The target is a putative NUDIX family NTP pyrophosphohydrolase from Rhizobium.

Target sequence: MLSSAQRYASNVSAARDVPQAGAICYRRGDDGGLEVLLVGSRRNGRWGIPKGHIDPGETSEITAARESFEEAGVVGRVEVEIFGIFTYEKDSTPDRYHVSVHLAEVTRIAMDYPEKSTRKKAWFPLAAAPVEVSQPGLRELLRKFADGIGDSGTTDGPAFQLGRDFRV

Starting binder, an 81-residue minibinder: ETKMGRRIRTTLMYARAVKEEEGPDALVPIKANLIRLLKAMLHQEIRRALPGDEEAARRAEAEADARIEALVDRLFEEVRQ

Modelled complex:
Amino acid sequence: MLSSAQRYASNVSAARDVPQAGAICYRRGDDGGLEVLLVGSRRNGRWGIPKGHIDPGETSEITAARESFEEAGVVGRVEVEIFGIFTYEKDSTPDRYHVSVHLAEVTRIAMDYPEKSTRKKAWFPLAAAPVEVSQPGLRELLRKFADGIGDSGTTDGPAFQLGRDFRV
Amino acid sequence: ETKMGRRIRTTLMYARAVKEEEGPDALVPIKANLIRLLKAMLHQEIRRALPGDEEAARRAEAEADARIEALVDRLFEEVRQ
Repeated sequence: MLSSAQRYASNVSAARDVPQAGAICYRRGDDGGLEVLLVGSRRNGRWGIPKGHIDPGETSEITAARESFEEAGVVGRVEVEIFGIFTYEKDSTPDRYHVSVHLAEVTRIAMDYPEKSTRKKAWFPLAAAPVEVSQPGLRELLRKFADGIGDSGTTDGPAFQLGRDFRV
Repeated sequence: ETKMGRRIRTTLMYARAVKEEEGPDALVPIKANLIRLLKAMLHQEIRRALPGDEEAARRAEAEADARIEALVDRLFEEVRQ
């Protein structure tokens, strides 16, 4: 029987840092406020952003664009600059996932895309999105994005306060 | 369906959507990325299959590269139409 120290060392030595990328996909709503597109996890339906593994030879913004299309049908303009990074873990593995997050302005949602039948998606007002997502680091990035819009040097209307009315 | 087959199919779906929105010139970087990705995936498999035989691995990689370029060229010609 392994000692507690040997079991701990074994678990730590098996842990891996897994690079991922994803996108905060946004649009302007009819009232001029920003909305973000969230997708449900395949495992438990919890809201998050489209994301996935960075493939060999792929940069993080290209991964973000690809995963946004595959998971949500997003076609848009993905910024090359990394907006922020969050980490998460899964109960089923010792792996730690590092997600490079890009902003993506959505120009269109494709009618057909790979995961259309297997993932729910919905638009949320940006102001409401942090409370909807399950990952603490993603909440912080959504708040950062919302704060950056308010800090742009202009006072926009109350768009960030109209959250629930934009779910369709 | 293989992992490479799925990636080709999903990339072509993406390429068609982008062409519809932005026109065929926007396909250039998508095509280049798919070629690069498929080469990387096959090189990884070749090196696993031929560990320690550098010359055989390089020959297999060169052959795979040519086949990937030809395949992706044909697929993207169809998307452009």

All structures and binding outcomes described here are computed predictions, not measurements.

## Trial 1: E21V/N33M

In the E21V/N33M variant, the binder's predicted hold on the target is essentially unchanged. The binder's E21, in helix 1, lies against the target's strand residues V75 and R108 and forms a salt bridge with the arginine. Valine keeps the nonpolar contacts but gives up the charge pair. In helix 2, the binder's N33 only grazes the target's E58 and I62, as does methionine.

The salt bridge may be dispensable, perhaps because exposed charges are already well satisfied by water. The starting binder remains the reference, the best design so far, on which each new trial is built.

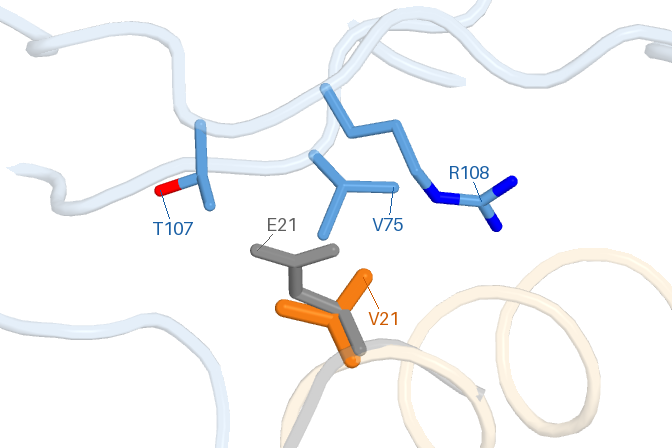
Close-up of E21V near the target's V75, T107 and R108, with the old side chain in gray, the new one in orange and target residues in blue. The close-ups each come from a single predicted structure, whose polar contacts are dashed; some don't hold up in repeat predictions, and the text doesn't count them.

## Trial 2: R6K

The binder with R6K matches the reference in predicted binding. The binder's R6, in helix 1, makes only glancing contact with the target's E70 and E115, and the shorter lysine makes no lasting contact at all. The charge is conserved and the arginine is only loosely engaged, so there is probably little to lose. R6 stays.

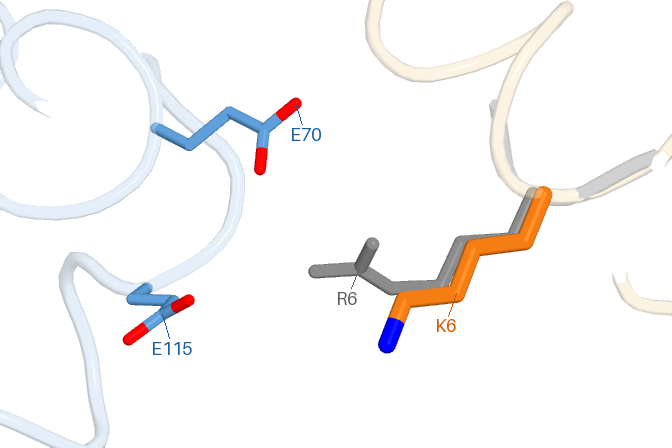
Close-up of R6K with the target's E70 and E115.

## Trial 3: Y14D/E21M

With Y14D/E21M in place, the binder is predicted to fall far short of the reference. The binder's Y14, in helix 1, normally rests against the target's F69, while E21 meets V75 and R108. The variant has no reliably modelled binding position, so its contacts cannot be read.

Aspartate replaces a broad aromatic ring with a short, charged group poorly suited to a phenylalanine neighbor. This seems the likelier cause, since trial 1 tolerates the loss of E21, but methionine could also contribute. Neither mutation is kept.

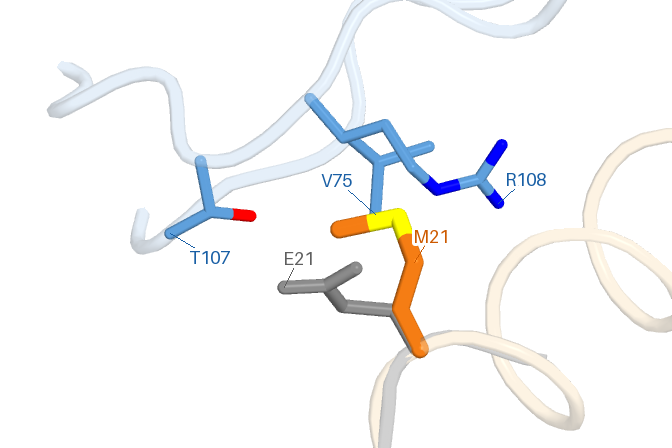
Close-up of E21M with the target's V75, T107 and R108, the variant laid onto the earlier design's pose.

## Trial 4: E21V/E22R

The predicted effect of E21V/E22R on binding, judged against the reference, is an improvement. The binder's V21 gives up the salt bridge to the target's R108 but nestles among V75, T107 and R108. Next to it in helix 1, E22 only brushes the target's G76, whereas R22 hydrogen bonds to that residue's backbone. Elsewhere, the binder's N33 gains a hydrogen bond to the target's E58, and the binder's A17 loses a backbone hydrogen bond to R108.

Arginine has a long reach and, unlike glutamate, can donate a hydrogen bond to a backbone carbonyl. The neutral result of trial 1 hints that R22 matters here, although neither mutation is tested alone. The variant becomes the reference.

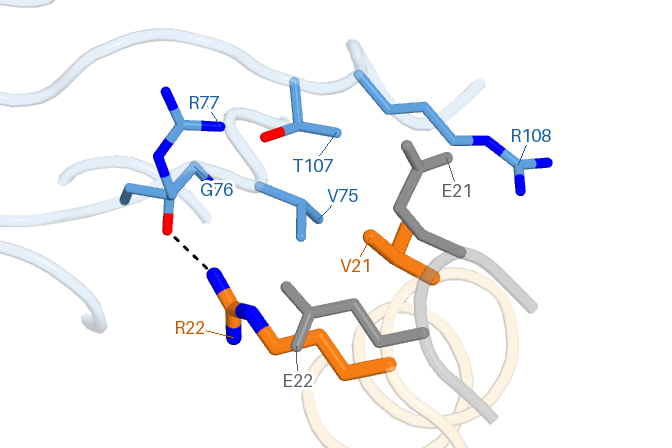
Close-up of E21V/E22R with the target's V75, G76, R77, T107 and R108.

## Trial 5: A17V/E20I

In the A17V/E20I variant, the binder's predicted hold on the target is much weaker. The binder's A17, in helix 1, sits against the target's F69, and valine extends this contact to V75 and A110. One turn along, the binder's E20 forms a salt bridge with the target's R108, which isoleucine scarcely reaches. The binder's V21 also loses touch with the target's V75 and T107.

More contact at one position need not mean a better fit overall. The bulkier valine may wedge the helix away from the target, the lost salt bridge may be costly, or both. The reference stands.

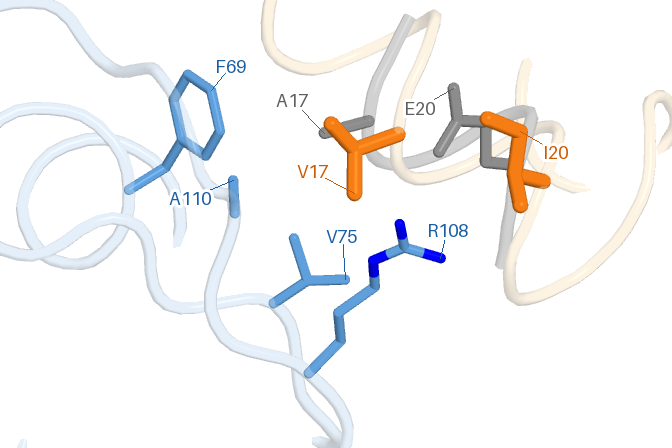
Close-up of A17V/E20I with the target's F69, V75, R108 and A110.

## Trial 6: L37N/A40L

The binder with L37N/A40L is predicted to outbind the reference. Both positions lie in helix 2 and face a target loop. The binder's L37 leans on the target's D55 and P56, whereas asparagine hydrogen bonds to the backbone of P56. The binder's A40 is only just within reach of P56, and leucine makes fuller contact with it.

A small amide plausibly suits a loop with an acidic side chain and exposed backbone better than leucine does. This trial alone cannot divide the credit between the hydrogen bond and the added nonpolar contact. Both mutations enter the reference.

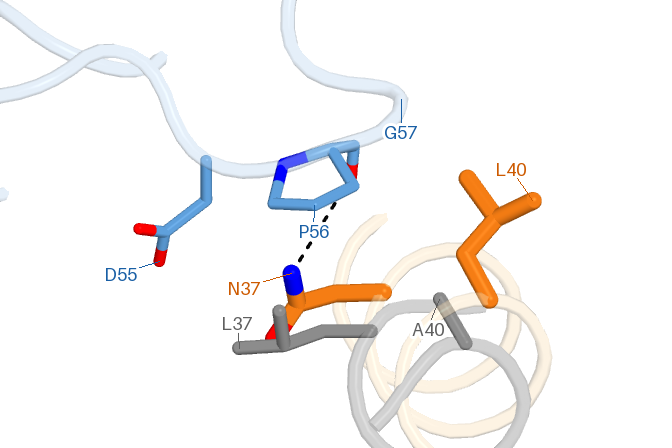
Close-up of L37N/A40L with the target's D55, P56 and G57.

## Trial 7: Y14I

With Y14I in place, the binder underperforms the reference by a wide margin in the prediction. In the reference, the binder's Y14 touches the target's F69 and its C-terminal V168. Isoleucine still meets F69 but exchanges V168 for R66. The binder's T10 loses its hydrogen bond to the target's E70, and the binder's R22 comes close to the like-charged target residue R77.

This single mutation shows that a nonpolar side chain is not necessarily enough at position 14. The flat tyrosine ring probably seats helix 1 in a way that a shorter, branched group cannot, which would also fit the result with aspartate in trial 3. Y14 is retained.

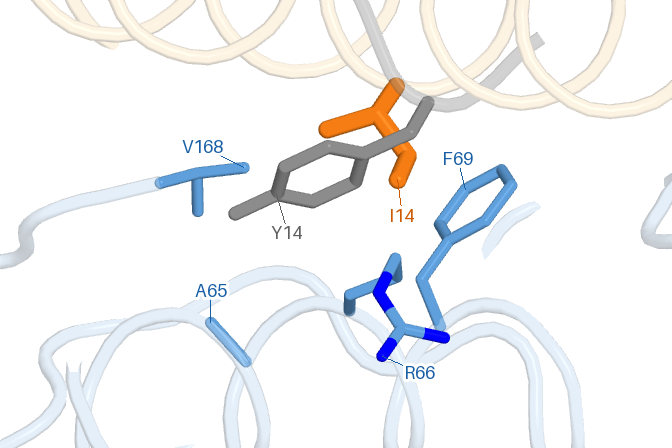
Close-up of Y14I with the target's A65, R66, F69 and V168.

## Trial 8: L40A

The effect of L40A on predicted binding is an improvement over the reference. The mutation restores the starting alanine, which now contacts the target's P56, as leucine does. The binder's Q44, one turn farther along helix 2, also comes to rest against that proline. The smaller side chain may let the helix settle closer to the loop.

This variant differs from the trial 4 design only by L37N, so the gain in trial 6 can now be credited to the asparagine. A favorable pair of mutations can conceal an unfavorable member. The new reference carries N37 and A40.

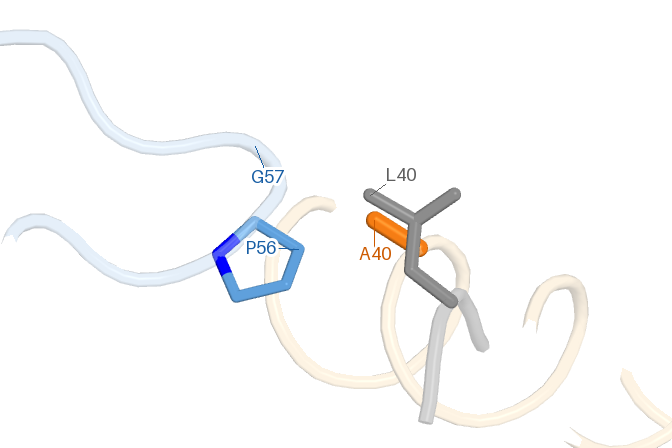
Close-up of L40A with the target's P56 and G57.

## Trial 9: A60R

In the A60R variant, the binder's modelled grip on the target is about the same. Position 60 lies in the binder's helix 3, and neither alanine nor arginine makes persistent contact with the target. The added length and charge apparently have nothing to act on, and the mutation is not carried forward.

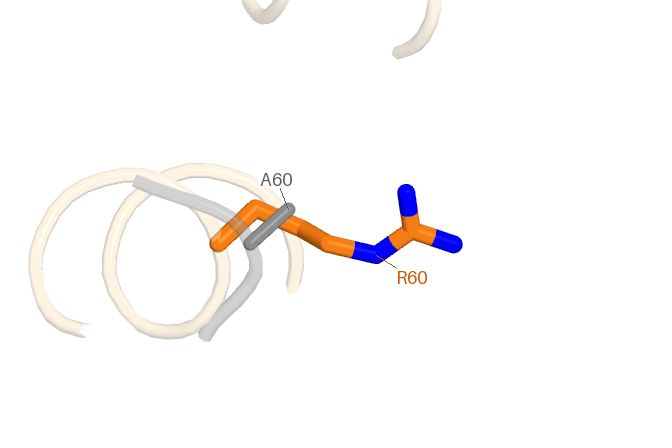
Close-up of A60R, with no target residue near enough to be drawn.

## Trial 10: R22L

The binder with R22L is predicted to underperform the reference. Leucine trades the hydrogen bond to the backbone of the target's G76 for nonpolar contact with V75 and V168. The binder's N33 picks up a hydrogen bond to the target's E58, but the binder's R6, which in the current reference forms salt bridges with the target's E70 and E115, loses them.

These changes at the far end of helix 1 suggest that R22 helps position the whole helix. Neither glutamate nor leucine can supply its hydrogen bond donor. R22 stays.

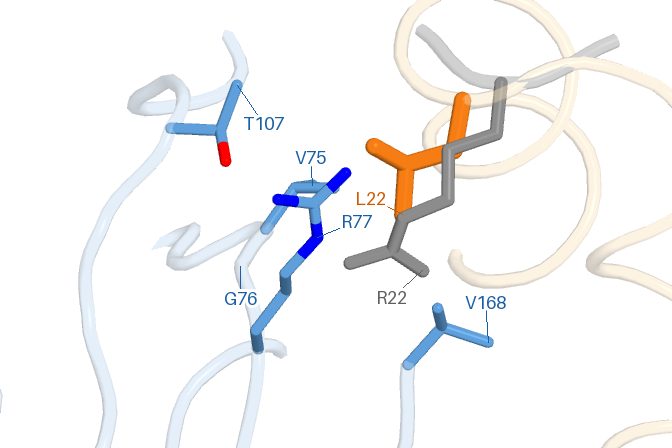
Close-up of R22L with the target's V75, G76, R77, T107 and V168.

## Trial 11: Y14K/E20W

With Y14K/E20W in place, the binder's predicted binding falls far below that of the reference. No dependable arrangement of the complex emerges. Lysine removes the aromatic ring that the binder presents to the target's F69, and tryptophan removes the negative charge that pairs with the target's R108.

Losing tyrosine could be sufficient, given trial 7, so the cost of tryptophan remains uncertain. Both mutations are discarded.

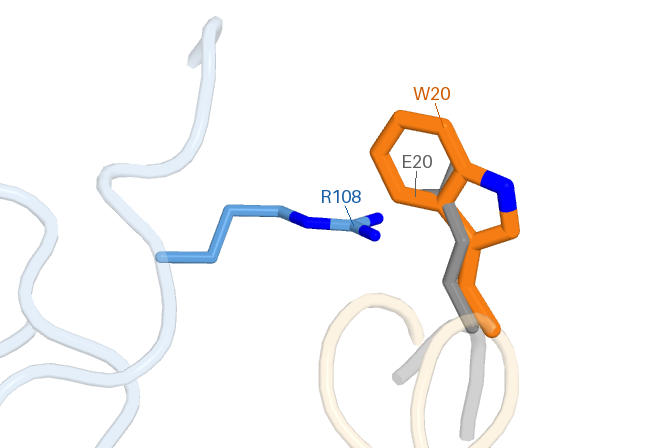
Close-up of E20W with the target's R108, the variant laid onto the earlier design's pose.

## Trial 12: V21I/N37D

The computed effect of V21I/N37D on binding is a large reduction relative to the reference. In the reference, the binder's V21 fits against the target's V75 and R108, and N37 bonds to the backbone of P56. The variant's placement is too uncertain to show what replaces these contacts.

Aspartate resembles asparagine in shape, but it cannot normally donate a side-chain hydrogen bond, and it would bring negative charge near the target's D55. Isoleucine may also crowd the space that valine fills. The two effects cannot be separated, and the reference is unchanged.

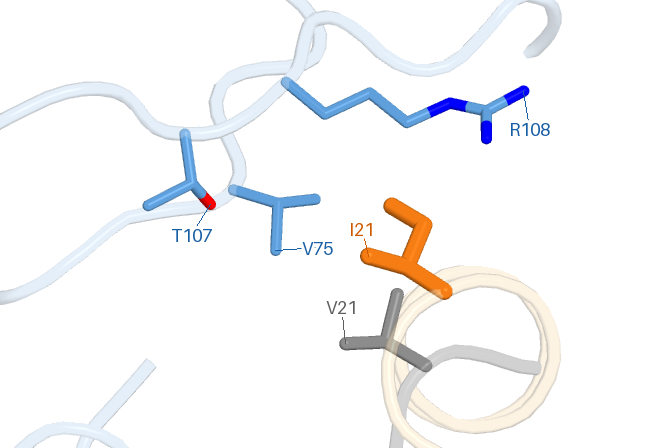
Close-up of V21I with the target's V75, T107 and R108.

## Trial 13: R7Q/V21L

In the R7Q/V21L variant, the binder's expected hold on the target is far weaker, and no trustworthy binding mode is found. The binder's R7, in helix 1, ordinarily forms salt bridges with the target's D55 and E70 while lying along R66, despite their like charges. Neutral glutamine cannot form those salt bridges.

Leucine, meanwhile, changes the size and branching of the side chain facing the target's V75 and R108. Either mutation could be responsible, and neither is adopted.

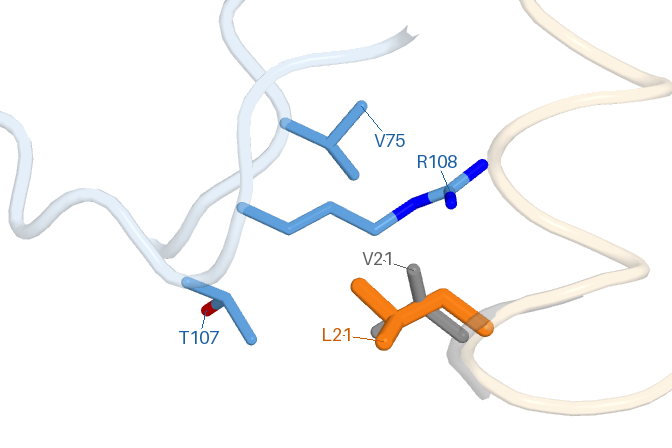
Close-up of V21L with the target's V75, T107 and R108.

## Trial 14: R7K/R22I

The binder with R7K/R22I trails the reference in predicted binding. The binder's K7 keeps the salt bridge to the target's D55 and remains near the positive R66, but it neither rests on R66 nor reaches E70. I22, like leucine before it, gives up the hydrogen bond to the target's G76 for contact with V75 and V168. The binder's R6 loses its salt bridges, and its T10 no longer bonds to E70. New contacts from the binder's Y14 to the target's R66, and from N37 to D55, evidently do not compensate.

Arginine's broad guanidinium group may span the acidic residues better than lysine's single amine. However, replacing R22 is unfavorable by itself in trial 10, so the share due to R7K is unclear. Both arginines remain.

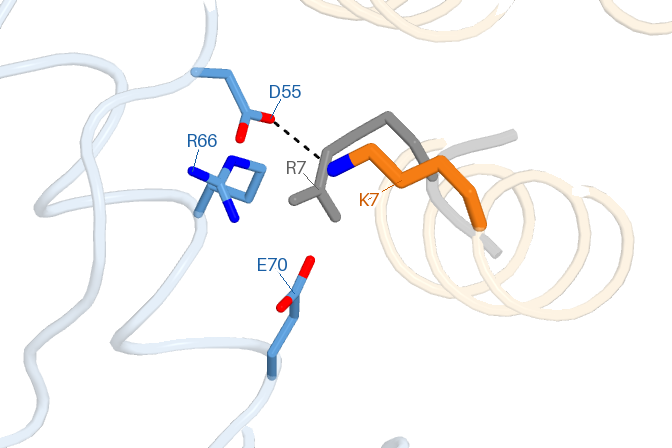
Close-up of R7K with the target's D55, R66 and E70.

## Trial 15: A17L/N37D

With A17L/N37D in place, the binder is predicted to perform much worse than the reference. The variant cannot be placed on the target with confidence. Leucine adds bulk where the binder's A17 sits close to the target's F69, and aspartate again removes the donor for the backbone of the target's P56.

The result echoes trials 5 and 12, consistent with limited room at position 17 and a poor setting for an acid at position 37, although neither is isolated. The reference is kept.

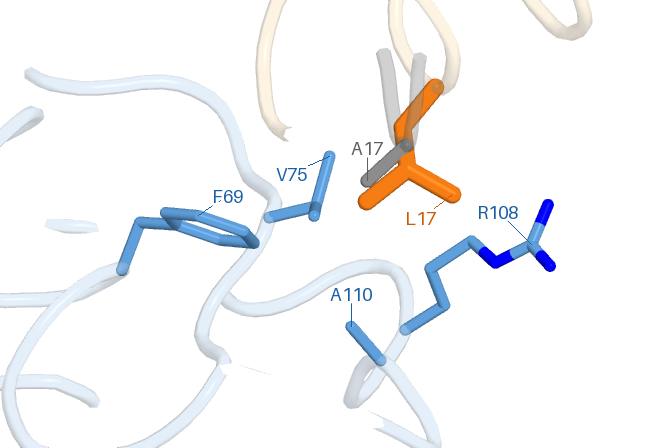
Close-up of A17L with the target's F69, V75, R108 and A110.

## The final design

The best design overall is the one from trial 8, which differs from the start by E21V/E22R/L37N. It is predicted to bind far better than the starting binder, and its interface is modelled with confidence.

Final sequence: ETKMGRRIRTTLMYARAVKEVRGPDALVPIKANLIRNLKAMLHQEIRRALPGDEEAARRAEAEADARIEALVDRLFEEVRQ

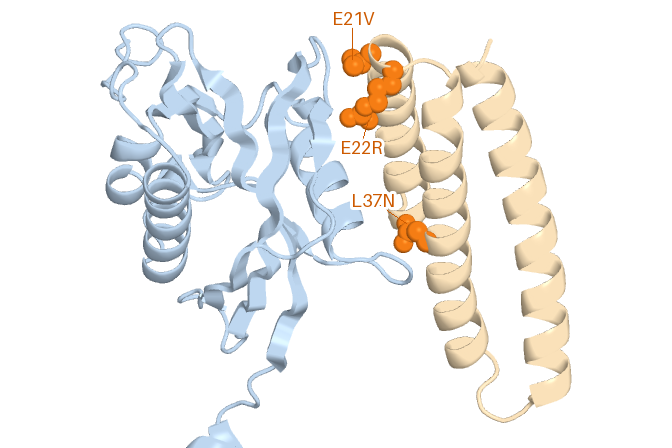
The whole final complex, with the target in pale blue, the binder in pale orange and the side chains that differ from the start as orange spheres.

## What the target wants from a binder

The predictions favor a first helix with a nonpolar center and polar anchors on either side. The binder's M13, Y14 and A17 gather around the target's F69, with M13 also covering the loop from D112 to P114. Tyrosine at position 14 is strongly preferred to isoleucine, and a small side chain appears safest at 17.

On one side of this center, the favored design has arginines at 6 and 7 for the target's acidic D55, E70 and E115, and a threonine at 10 that bonds to E70. On the other, it has glutamate at 20 for the target's R108, a compact valine at 21 against V75, and arginine at 22 for the backbone of G76. In helix 2, the predictions favor asparagine at 37 and alanine at 40 beside the target's P56, while the binder's M41 and Q44 also touch that proline and R36 bonds to the backbone of G57.

The predictions argue against removing the ring at 14, putting an aliphatic residue at 22, or placing leucine at 37 or 40. Extra bulk at 17, loss of charge at 7 or 20, longer nonpolar side chains at 21 and aspartate at 37 are also suspect, though each appears only alongside another mutation. Overall, this surface seems to reward close fit and well-placed hydrogen bond donors more than added hydrophobic bulk.